# Designing a minibinder against a Moraxella Sua5/YciO/YrdC/YwlC family protein

Our target was a Sua5/YciO/YrdC/YwlC family protein from Moraxella.

Target sequence: MNTIYLHPKNPQPRLLEQIKQALQNGQIVAYPTEIGYMLLTHISAKDALAKVSKIPAVKQKDQYVIVCRSISNASAHADINDEQFRIIKNSSQGNQFILPSSKQTPKYLINPKNKNIGIHITAYEPLLALLELLDDTVVIHKLDDETIEVSSPYDIEDLPDGQIDVLVNVDVINTIDHEVLDLSDL

Starting minibinder sequence: MNKEEIKLIVIDFADMGFKSDEQIKSYFSFIGLLELYEKSKKENPNPTAESFYKFALKELEKQ

Co-folded model of the target and the binder:
Amino acid sequence: MNTIYLHPKNPQPRLLEQIKQALQNGQIVAYPTEIGYMLLTHISAKDALAKVSKIPAVKQKDQYVIVCRSISNASAHADINDEQFRIIKNSSQGNQFILPSSKQTPKYLINPKNKNIGIHITAYEPLLALLELLDDTVVIHKLDDETIEVSSPYDIEDLPDGQIDVLVNVDVINTIDHEVLDLSDL
Amino acid sequence: MNKEEIKLIVIDFADMGFKSDEQIKSYFSFIGLLELYEKSKKENPNPTAESFYKFALKELEKQ
């Protein structure tokens, strides 16, 4: 596992470029977010999705979540009606939304049972800085293991070799509470 | 610390777009080199990436 020490308030452009290259090469990157350290894969990296599904700490299998910079950006990947828009706009920061996929949503990310996609709209500066550098976006994968405190990068360092390619360490982070809101039937 | 590490620090110093000494100190504190940065200010009170590079190379040669 390669560890990158990224400054949380002023991310070094050189290091963001390395993280971009890792993602574009299909690597699995542990990265800080407003809801904890999460695994990122590039939206086009199909082989990385298969590798992530084999990681024991990744328990959610059928509902992919893509990261968006705004509700406007999210509308490229999900069909958002007026009621859904109002709920998302008034929602607490860090919440995730299950929505009907759009025609532009990559088919391999769509839930095969219901044609839905998960959306995470971020305002977390290190993640926004990375997205600004990418031509596209990332899929975000939750670490759900009793041995992993999601606010700490150090439990991720103890994971078995070969599961995660890069850890982006900003030290221990503050996280916000979040919910997953299923808006797909509205 | 070696010469290659100094080069990477200098690249980051040049590229991070600092607007105050407090931001620079925050960065150097984060990378564990605040004392080295403060020492460099004795030679140049307003260090640049280039002046810090020259200072850090001189300090490395003393080791």
């Amino acid at each position: 596992m390669n560890t990158i020490y990224l400054h949380p308030k002023n991310p070094q452009p050189r290091l963001l470029e390395q993280i971009k290259q890792a993602l574009q090469n299909g690597q699995i990157v542990a990265y800080p977010t407003e809801i904890g350290y999460m695994l990122l894969t590039h939206i086009s990296a199909k082989d990385a999705l298969a590798k992530v599904s084999k990681i024991p700490a990744v328990k959610q299998k059928d509902q992919y979540v893509i990261v968006c910079r705004s509700i406007s950006n999210a509308s490229a990947h999900a069909d958002i009606n007026d009621e859904q828009f109002r709920i998302i706009k008034n929602s607490s920061q860090g919440n995730q939304f299950i929505l009907p996929s759009s025609k532009q949503t990559p088919k391999y990310l769509i839930n095969p049972k219901n044609k839905n996609i998960g959306i995470h709209i971020t305002a977390y500066e290190p993640l926004l800085a990375l997205l600004e550098l990418l031509d596209d976006t990332v899929v975000i994968h939750k670490l759900d293991d009793e041995t992993i405190e999601v606010s700490s990068p150090y439990d991720i360092e103890d994971l078995p070799d070969g599961q995660i390619d890069v850890l982006v360490n900003v030290d221990v982070i503050n996280t916000i509470d979040h919910e997953v809101l299923d808006l797909s039937d509205l | 610390m070696n010469k290659e590490e100094i080069k990477l620090i200098v690249i980051d110093f040049a590229d991070m777009g600092f607007k105050s000494d407090e931001q620079i100190k925050s960065y150097f504190s984060f990378i564990g080199l605040l004392e080295l940065y403060e020492k460099s200010k004795k030679e140049n009170p307003n260090p640049t990436a280039e002046s810090f590079y020259k200072f850090a190379l001189k300090e490395l040669e003393k080791q």

Whether a mutation helped, hurt or left binding alone was judged by computation, and the structures, too, were predicted rather than measured.

## The first helix, its loop and the second helix

We began with two mutations in the binder, p.Asp12Glu/p.Phe18Arg. As a variant of the starting design, this was predicted to be a far weaker binder. Asp12, in the binder's first helix, had rested against target Gln12 and formed a salt bridge with target Arg14, while Phe18, in the following loop, had only grazed target Asn10. Afterwards, the binder could not be placed reliably. Glutamate keeps the charge but reaches farther, and arginine puts a charge where an oily ring had been. Either could have been responsible.

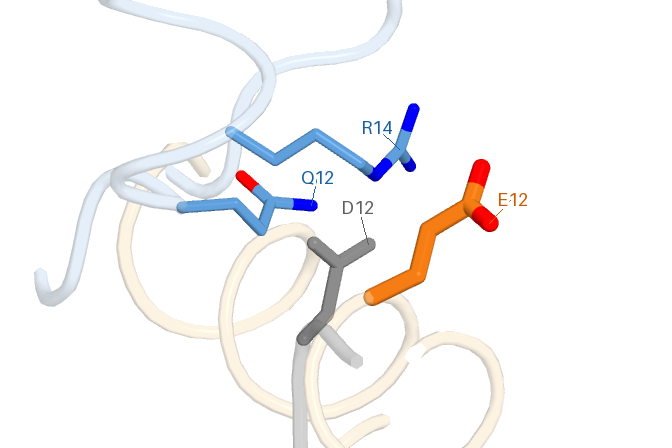
Binder mutation p.Asp12Glu, laid onto the earlier pose, with the old side chain in gray, the new one in orange, and target Gln12 and Arg14 in blue. Only one of the repeated predictions is pictured each time, with dashes for its possible hydrogen bonds; the description keeps to bonds found in a majority of the models.

Next, the p.Ser26Asp variant looked, in the prediction, like a better binder than the starting design. Ser26, in the binder's second helix, had made a hydrogen bond to target His7, and aspartate kept that partner. My inference is that a carboxylate suited the histidine better than a neutral hydroxyl, since it is a stronger hydrogen bond acceptor. Asp26 was carried forward, and this design became the current lead.

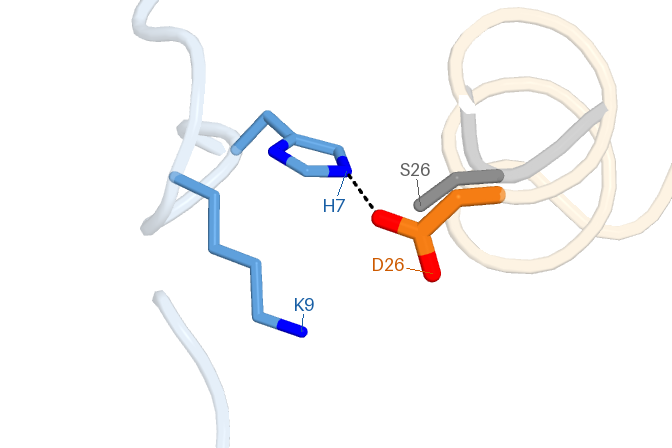
Binder mutation p.Ser26Asp, with target His7 and Lys9.

Here was my read on p.Ile9Gln: probably a large loss in predicted affinity against the current lead. Ile9, in the binder's first helix, had no lasting contact with the target, yet the glutamine variant had no dependable binding position. The contacts did not explain this. Perhaps the hydrophobic isoleucine had helped hold the binder's own helices together.

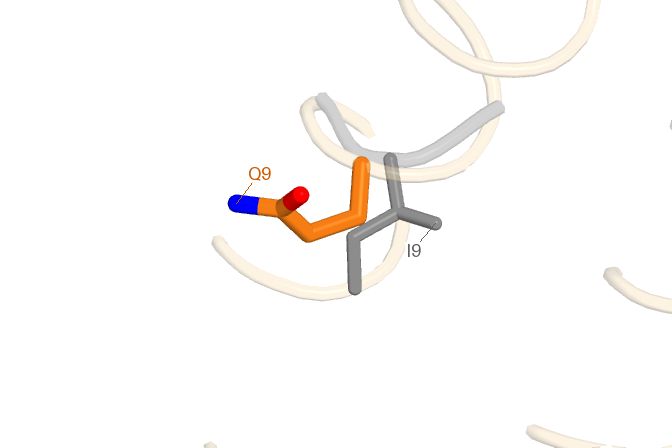
Binder mutation p.Ile9Gln, with no target residue near enough to draw.

After p.Tyr27His, the binder was expected to show a large loss in affinity relative to the current lead. Its Tyr27, in the second helix, had leaned on target Gln12 in the starting design and on target His7 in the lead. With histidine there, no convincing complex emerged. The smaller, more polar ring may have filled that space poorly.

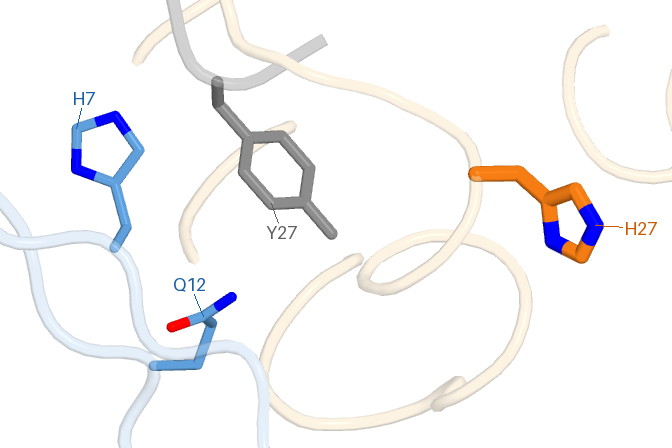
Binder mutation p.Tyr27His, overlaid on the earlier pose, with target His7 and Gln12.

As a variant of the current lead, p.Tyr27His/p.Phe55Leu was modelled as a much weaker binder. This time there was a complex to inspect. Binder His27 only brushed target His7 and Gln12, and binder Asp15 lost its contact with target Pro13. Position 55, in the binder's fourth helix, made no regular target contact with either side chain. The looser fit agreed with histidine being a poor substitute for tyrosine, though the leucine's share remained unknown.

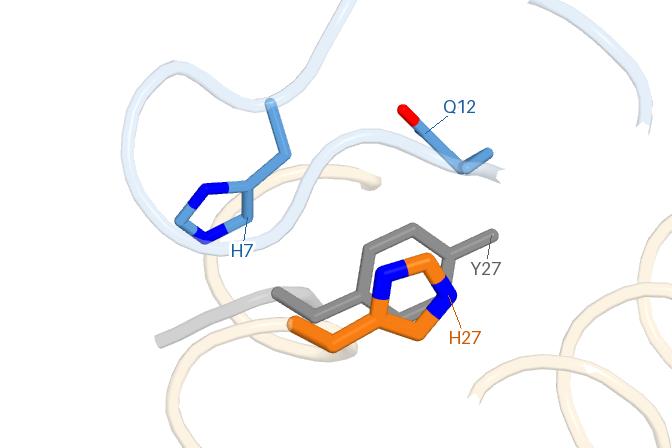
Binder mutation p.Tyr27His, with target His7 and Gln12.

The p.Phe30Glu variant looked like a worse binder than the current lead in the prediction. Phe30, in the binder's second helix, had lain across target Tyr5, Leu6, His7 and Pro8, where a strand runs into a loop. With glutamate, the binder docked differently, and the new side chain hydrogen bonded to target Ser72. That stretch of rings and hydrocarbon presumably suited a broad nonpolar face better than a charge that prefers water.

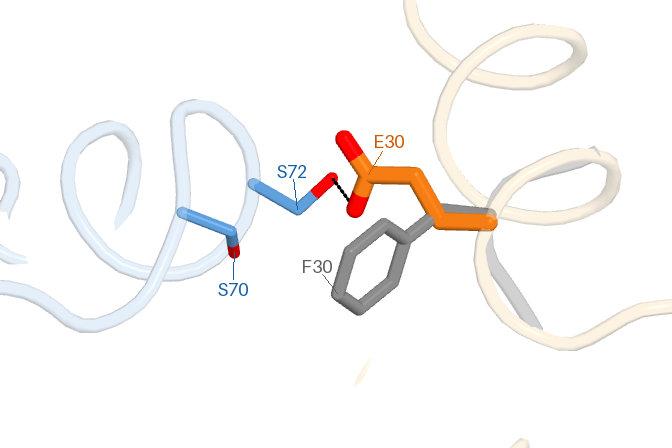
Binder mutation p.Phe30Glu, with the old binder laid onto the new pose beside target Ser70 and Ser72.

## In and around the contact patch

My read on p.Glu5Asp was that it probably made no real difference to predicted affinity. Neither acid, early in the binder's first helix, engaged the target consistently. Shortening the side chain while keeping its charge apparently disturbed little, and the current lead stayed as it was.

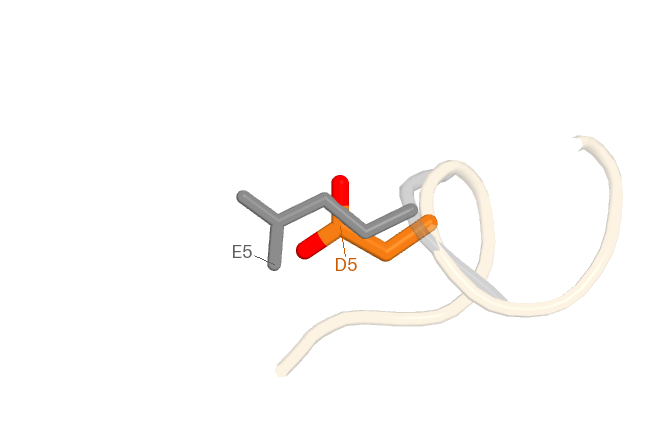
Binder mutation p.Glu5Asp, with no target residue within drawing range.

After p.Phe18His, the binder was predicted to show a steep loss in affinity relative to the current lead. Its loop phenylalanine had only skimmed target Asn10, yet histidine alone left the docking unresolved. So light a contact hardly explained the result. I suspect the nonpolar ring had helped shape the binder's loop.

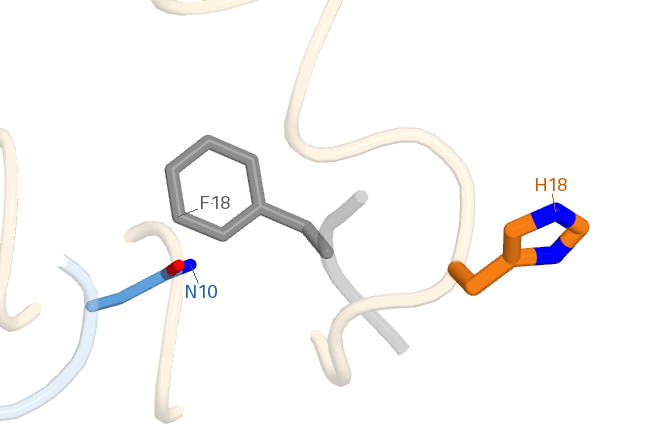
Binder mutation p.Phe18His, overlaid on the earlier pose, with target Asn10.

As a variant of the current lead, p.Asn2Thr/p.Tyr27His was computed to be a far weaker binder. Asn2, in the binder's opening loop, had no stable target partner, whereas its Tyr27 had pressed against target His7. The variant could not be positioned with confidence. Since His27 alone had done much the same, there was no need to blame the threonine, but it offered no rescue.

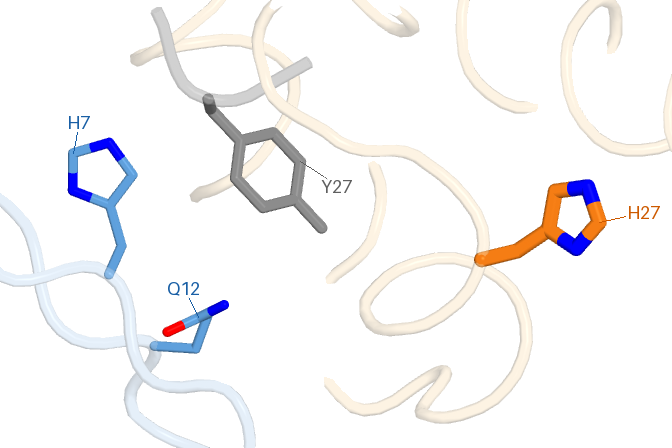
Binder mutation p.Tyr27His, superimposed on the earlier pose near target His7 and Gln12.

The p.Ile9Gln/p.Tyr27His variant looked, by computation, like a much worse binder than the current lead. It made the binder more polar both at position 9, which had no regular target contact, and at position 27, which had met target His7. No trustworthy complex resulted. Each mutation had been damaging alone, and neither compensated for the other.

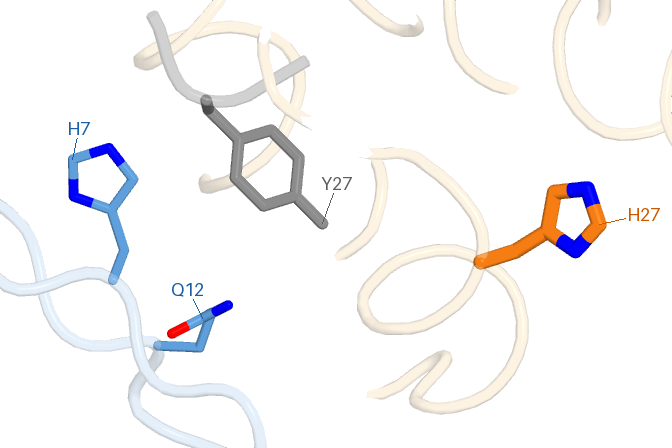
Target His7 and Gln12 beside binder mutation p.Tyr27His, with the variant set onto the earlier pose.

## Facing the target from Asn10 to Arg14

Here was my read on p.Leu8Asn/p.Phe18Val: probably a loss in computed affinity against the current lead. In the binder's first helix, Asn8 still lay against target Arg14, as leucine had, but binder Val18 gave up the faint touch on target Asn10. Nearby, binder Met16 lost its backbone hydrogen bond to target Asn10 and its packing against target Asn10 and Gln12. Binder Lys19 picked up a hydrogen bond to that same asparagine. This seemed a poor exchange for the loop, although I could not assign it to either mutation.

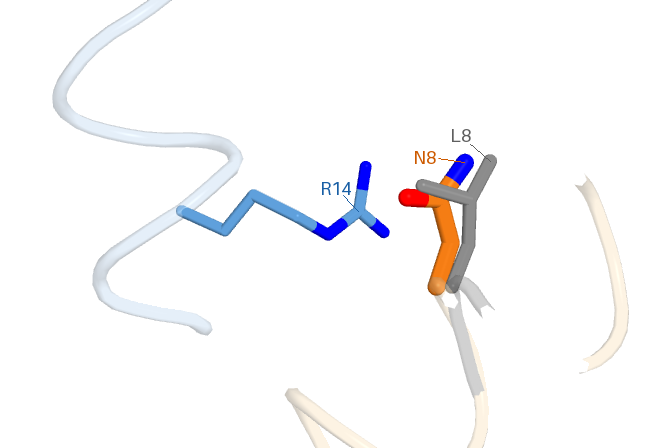
Binder mutation p.Leu8Asn, with target Arg14.

After p.Asp12Arg/p.Asp26Tyr, the binder was expected to show a large drop in affinity from the current lead. Its Asp12 had supplied the salt bridge to target Arg14, and its Asp26 the hydrogen bond to target His7. The variant had no reliable placement. Arginine would have set one positive charge against another, while tyrosine replaced a compact acid with a bulky neutral ring. Both were plausible causes, and this design did not separate them.

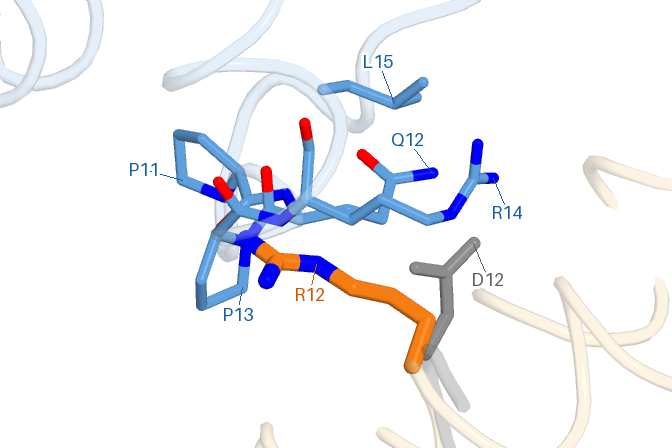
Binder mutation p.Asp12Arg, overlaid on the earlier pose, with target Pro11, Gln12, Pro13, Arg14 and Leu15.

As a variant of the current lead, p.Leu8Phe/p.Asp15Thr was predicted to be a far stronger binder. Both positions in the first helix kept their partners, with Phe8 against target Arg14 and Thr15 against target Pro13. Binder Ile11 now reached that arginine as well. An aromatic ring can lie favorably along arginine's flat, charged end, and threonine may be a more comfortable neighbor for proline's hydrocarbon ring than aspartate. The credit belonged to the pair, and both joined Asp26 in the new current lead.

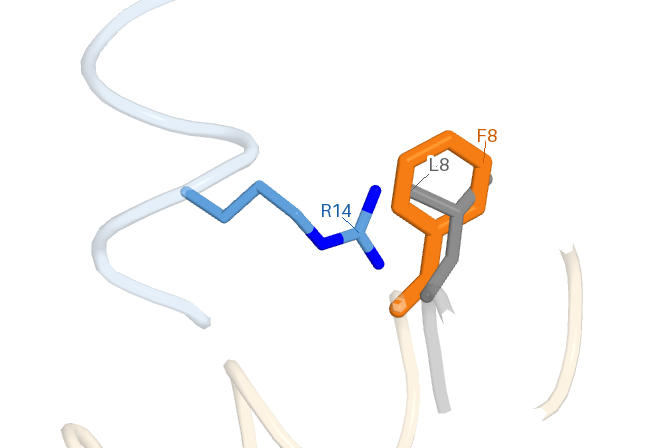
Binder mutation p.Leu8Phe, with target Arg14.

The p.Phe8Tyr/p.Phe18Tyr variant looked, in the model, like a far worse binder than this new lead. Binder Phe8 had rested on target Arg14, and binder Phe18 had just reached target Asn10. Each ring gained only a hydroxyl, yet the binding position became uncertain. One or both sites may have lacked room, or a partner, for a polar tip.

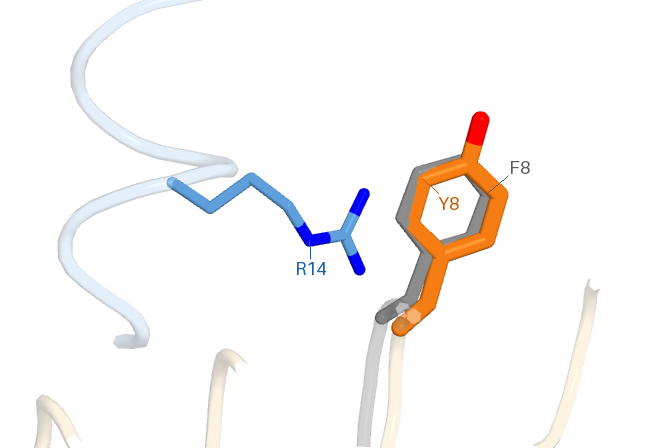
Binder mutation p.Phe8Tyr, with target Arg14.

## Along the target's strand and loop

My read on p.Phe30Glu, now made in the lead carrying Phe8 and Thr15, was that it probably brought a large loss in predicted affinity. Again the ring's contact with target Tyr5 through Pro8 disappeared and the binder shifted, this time with its Glu30 hydrogen bonding to target Ser70 and Ser72. In both backgrounds, polar contacts elsewhere seemed unable to replace the aromatic packing.

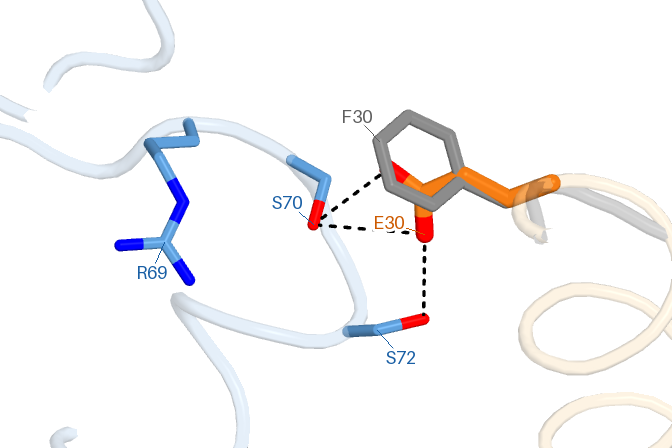
Binder mutation p.Phe30Glu, with the old binder laid onto the new pose beside target Arg69, Ser70 and Ser72.

After p.Met16Pro, the binder was predicted to show a severe loss in affinity relative to the current lead. Met16, in the binder's loop, had nestled against target Asn10 and Gln12 and made a backbone hydrogen bond to the asparagine. With proline, no credible arrangement was found. Proline restricts the backbone, has no amide hydrogen and lacks methionine's reach, any of which could have spoiled the fit.

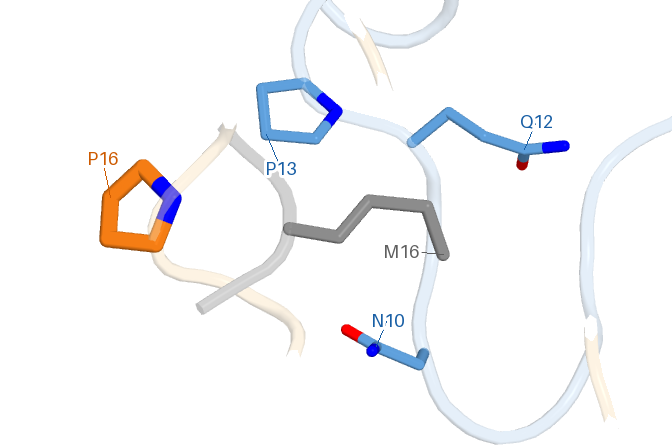
Binder mutation p.Met16Pro, overlaid on the earlier pose, with target Asn10, Gln12 and Pro13.

## The interface as a whole

The best design overall was p.Leu8Phe/p.Asp15Thr/p.Ser26Asp. It was predicted to bind far better than the starting design, and its interface was modelled with confidence.

Final sequence: MNKEEIKFIVIDFATMGFKSDEQIKDYFSFIGLLELYEKSKKENPNPTAESFYKFALKELEKQ

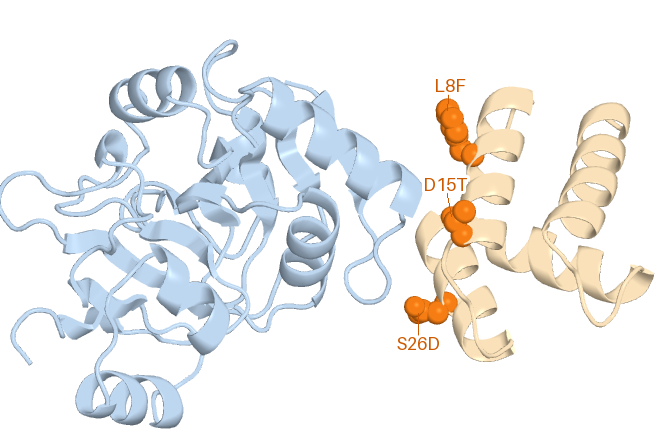
The whole final complex, with the target in pale blue, the binder in pale orange, and side chains that differ from the start as orange spheres.

So what did this target want? The predictions favored a binder covering the target from Tyr5 to Arg14. On the binder's first helix, that meant aromatic Phe8, hydrophobic Ile11 and acidic Asp12 around target Arg14, with neutral Thr15 against target Pro13. Remember that Phe8 and Thr15 arrived together, and Asp12 was never changed alone.

In the binder's loop, they favored flexible Met16 against target Asn10 and Gln12, its backbone free to hydrogen bond. On the second helix, they favored an acid at position 26 for target His7, and a nonpolar ring at position 30 across target Tyr5 through Pro8.

They argued against glutamate at binder position 30, proline at 16 and, less directly, a positive charge at 12. They also favored keeping binder Ile9, Phe18 and Tyr27. None was among the final design's main contacts, yet a more polar replacement at any one of them sharply lowered predicted binding.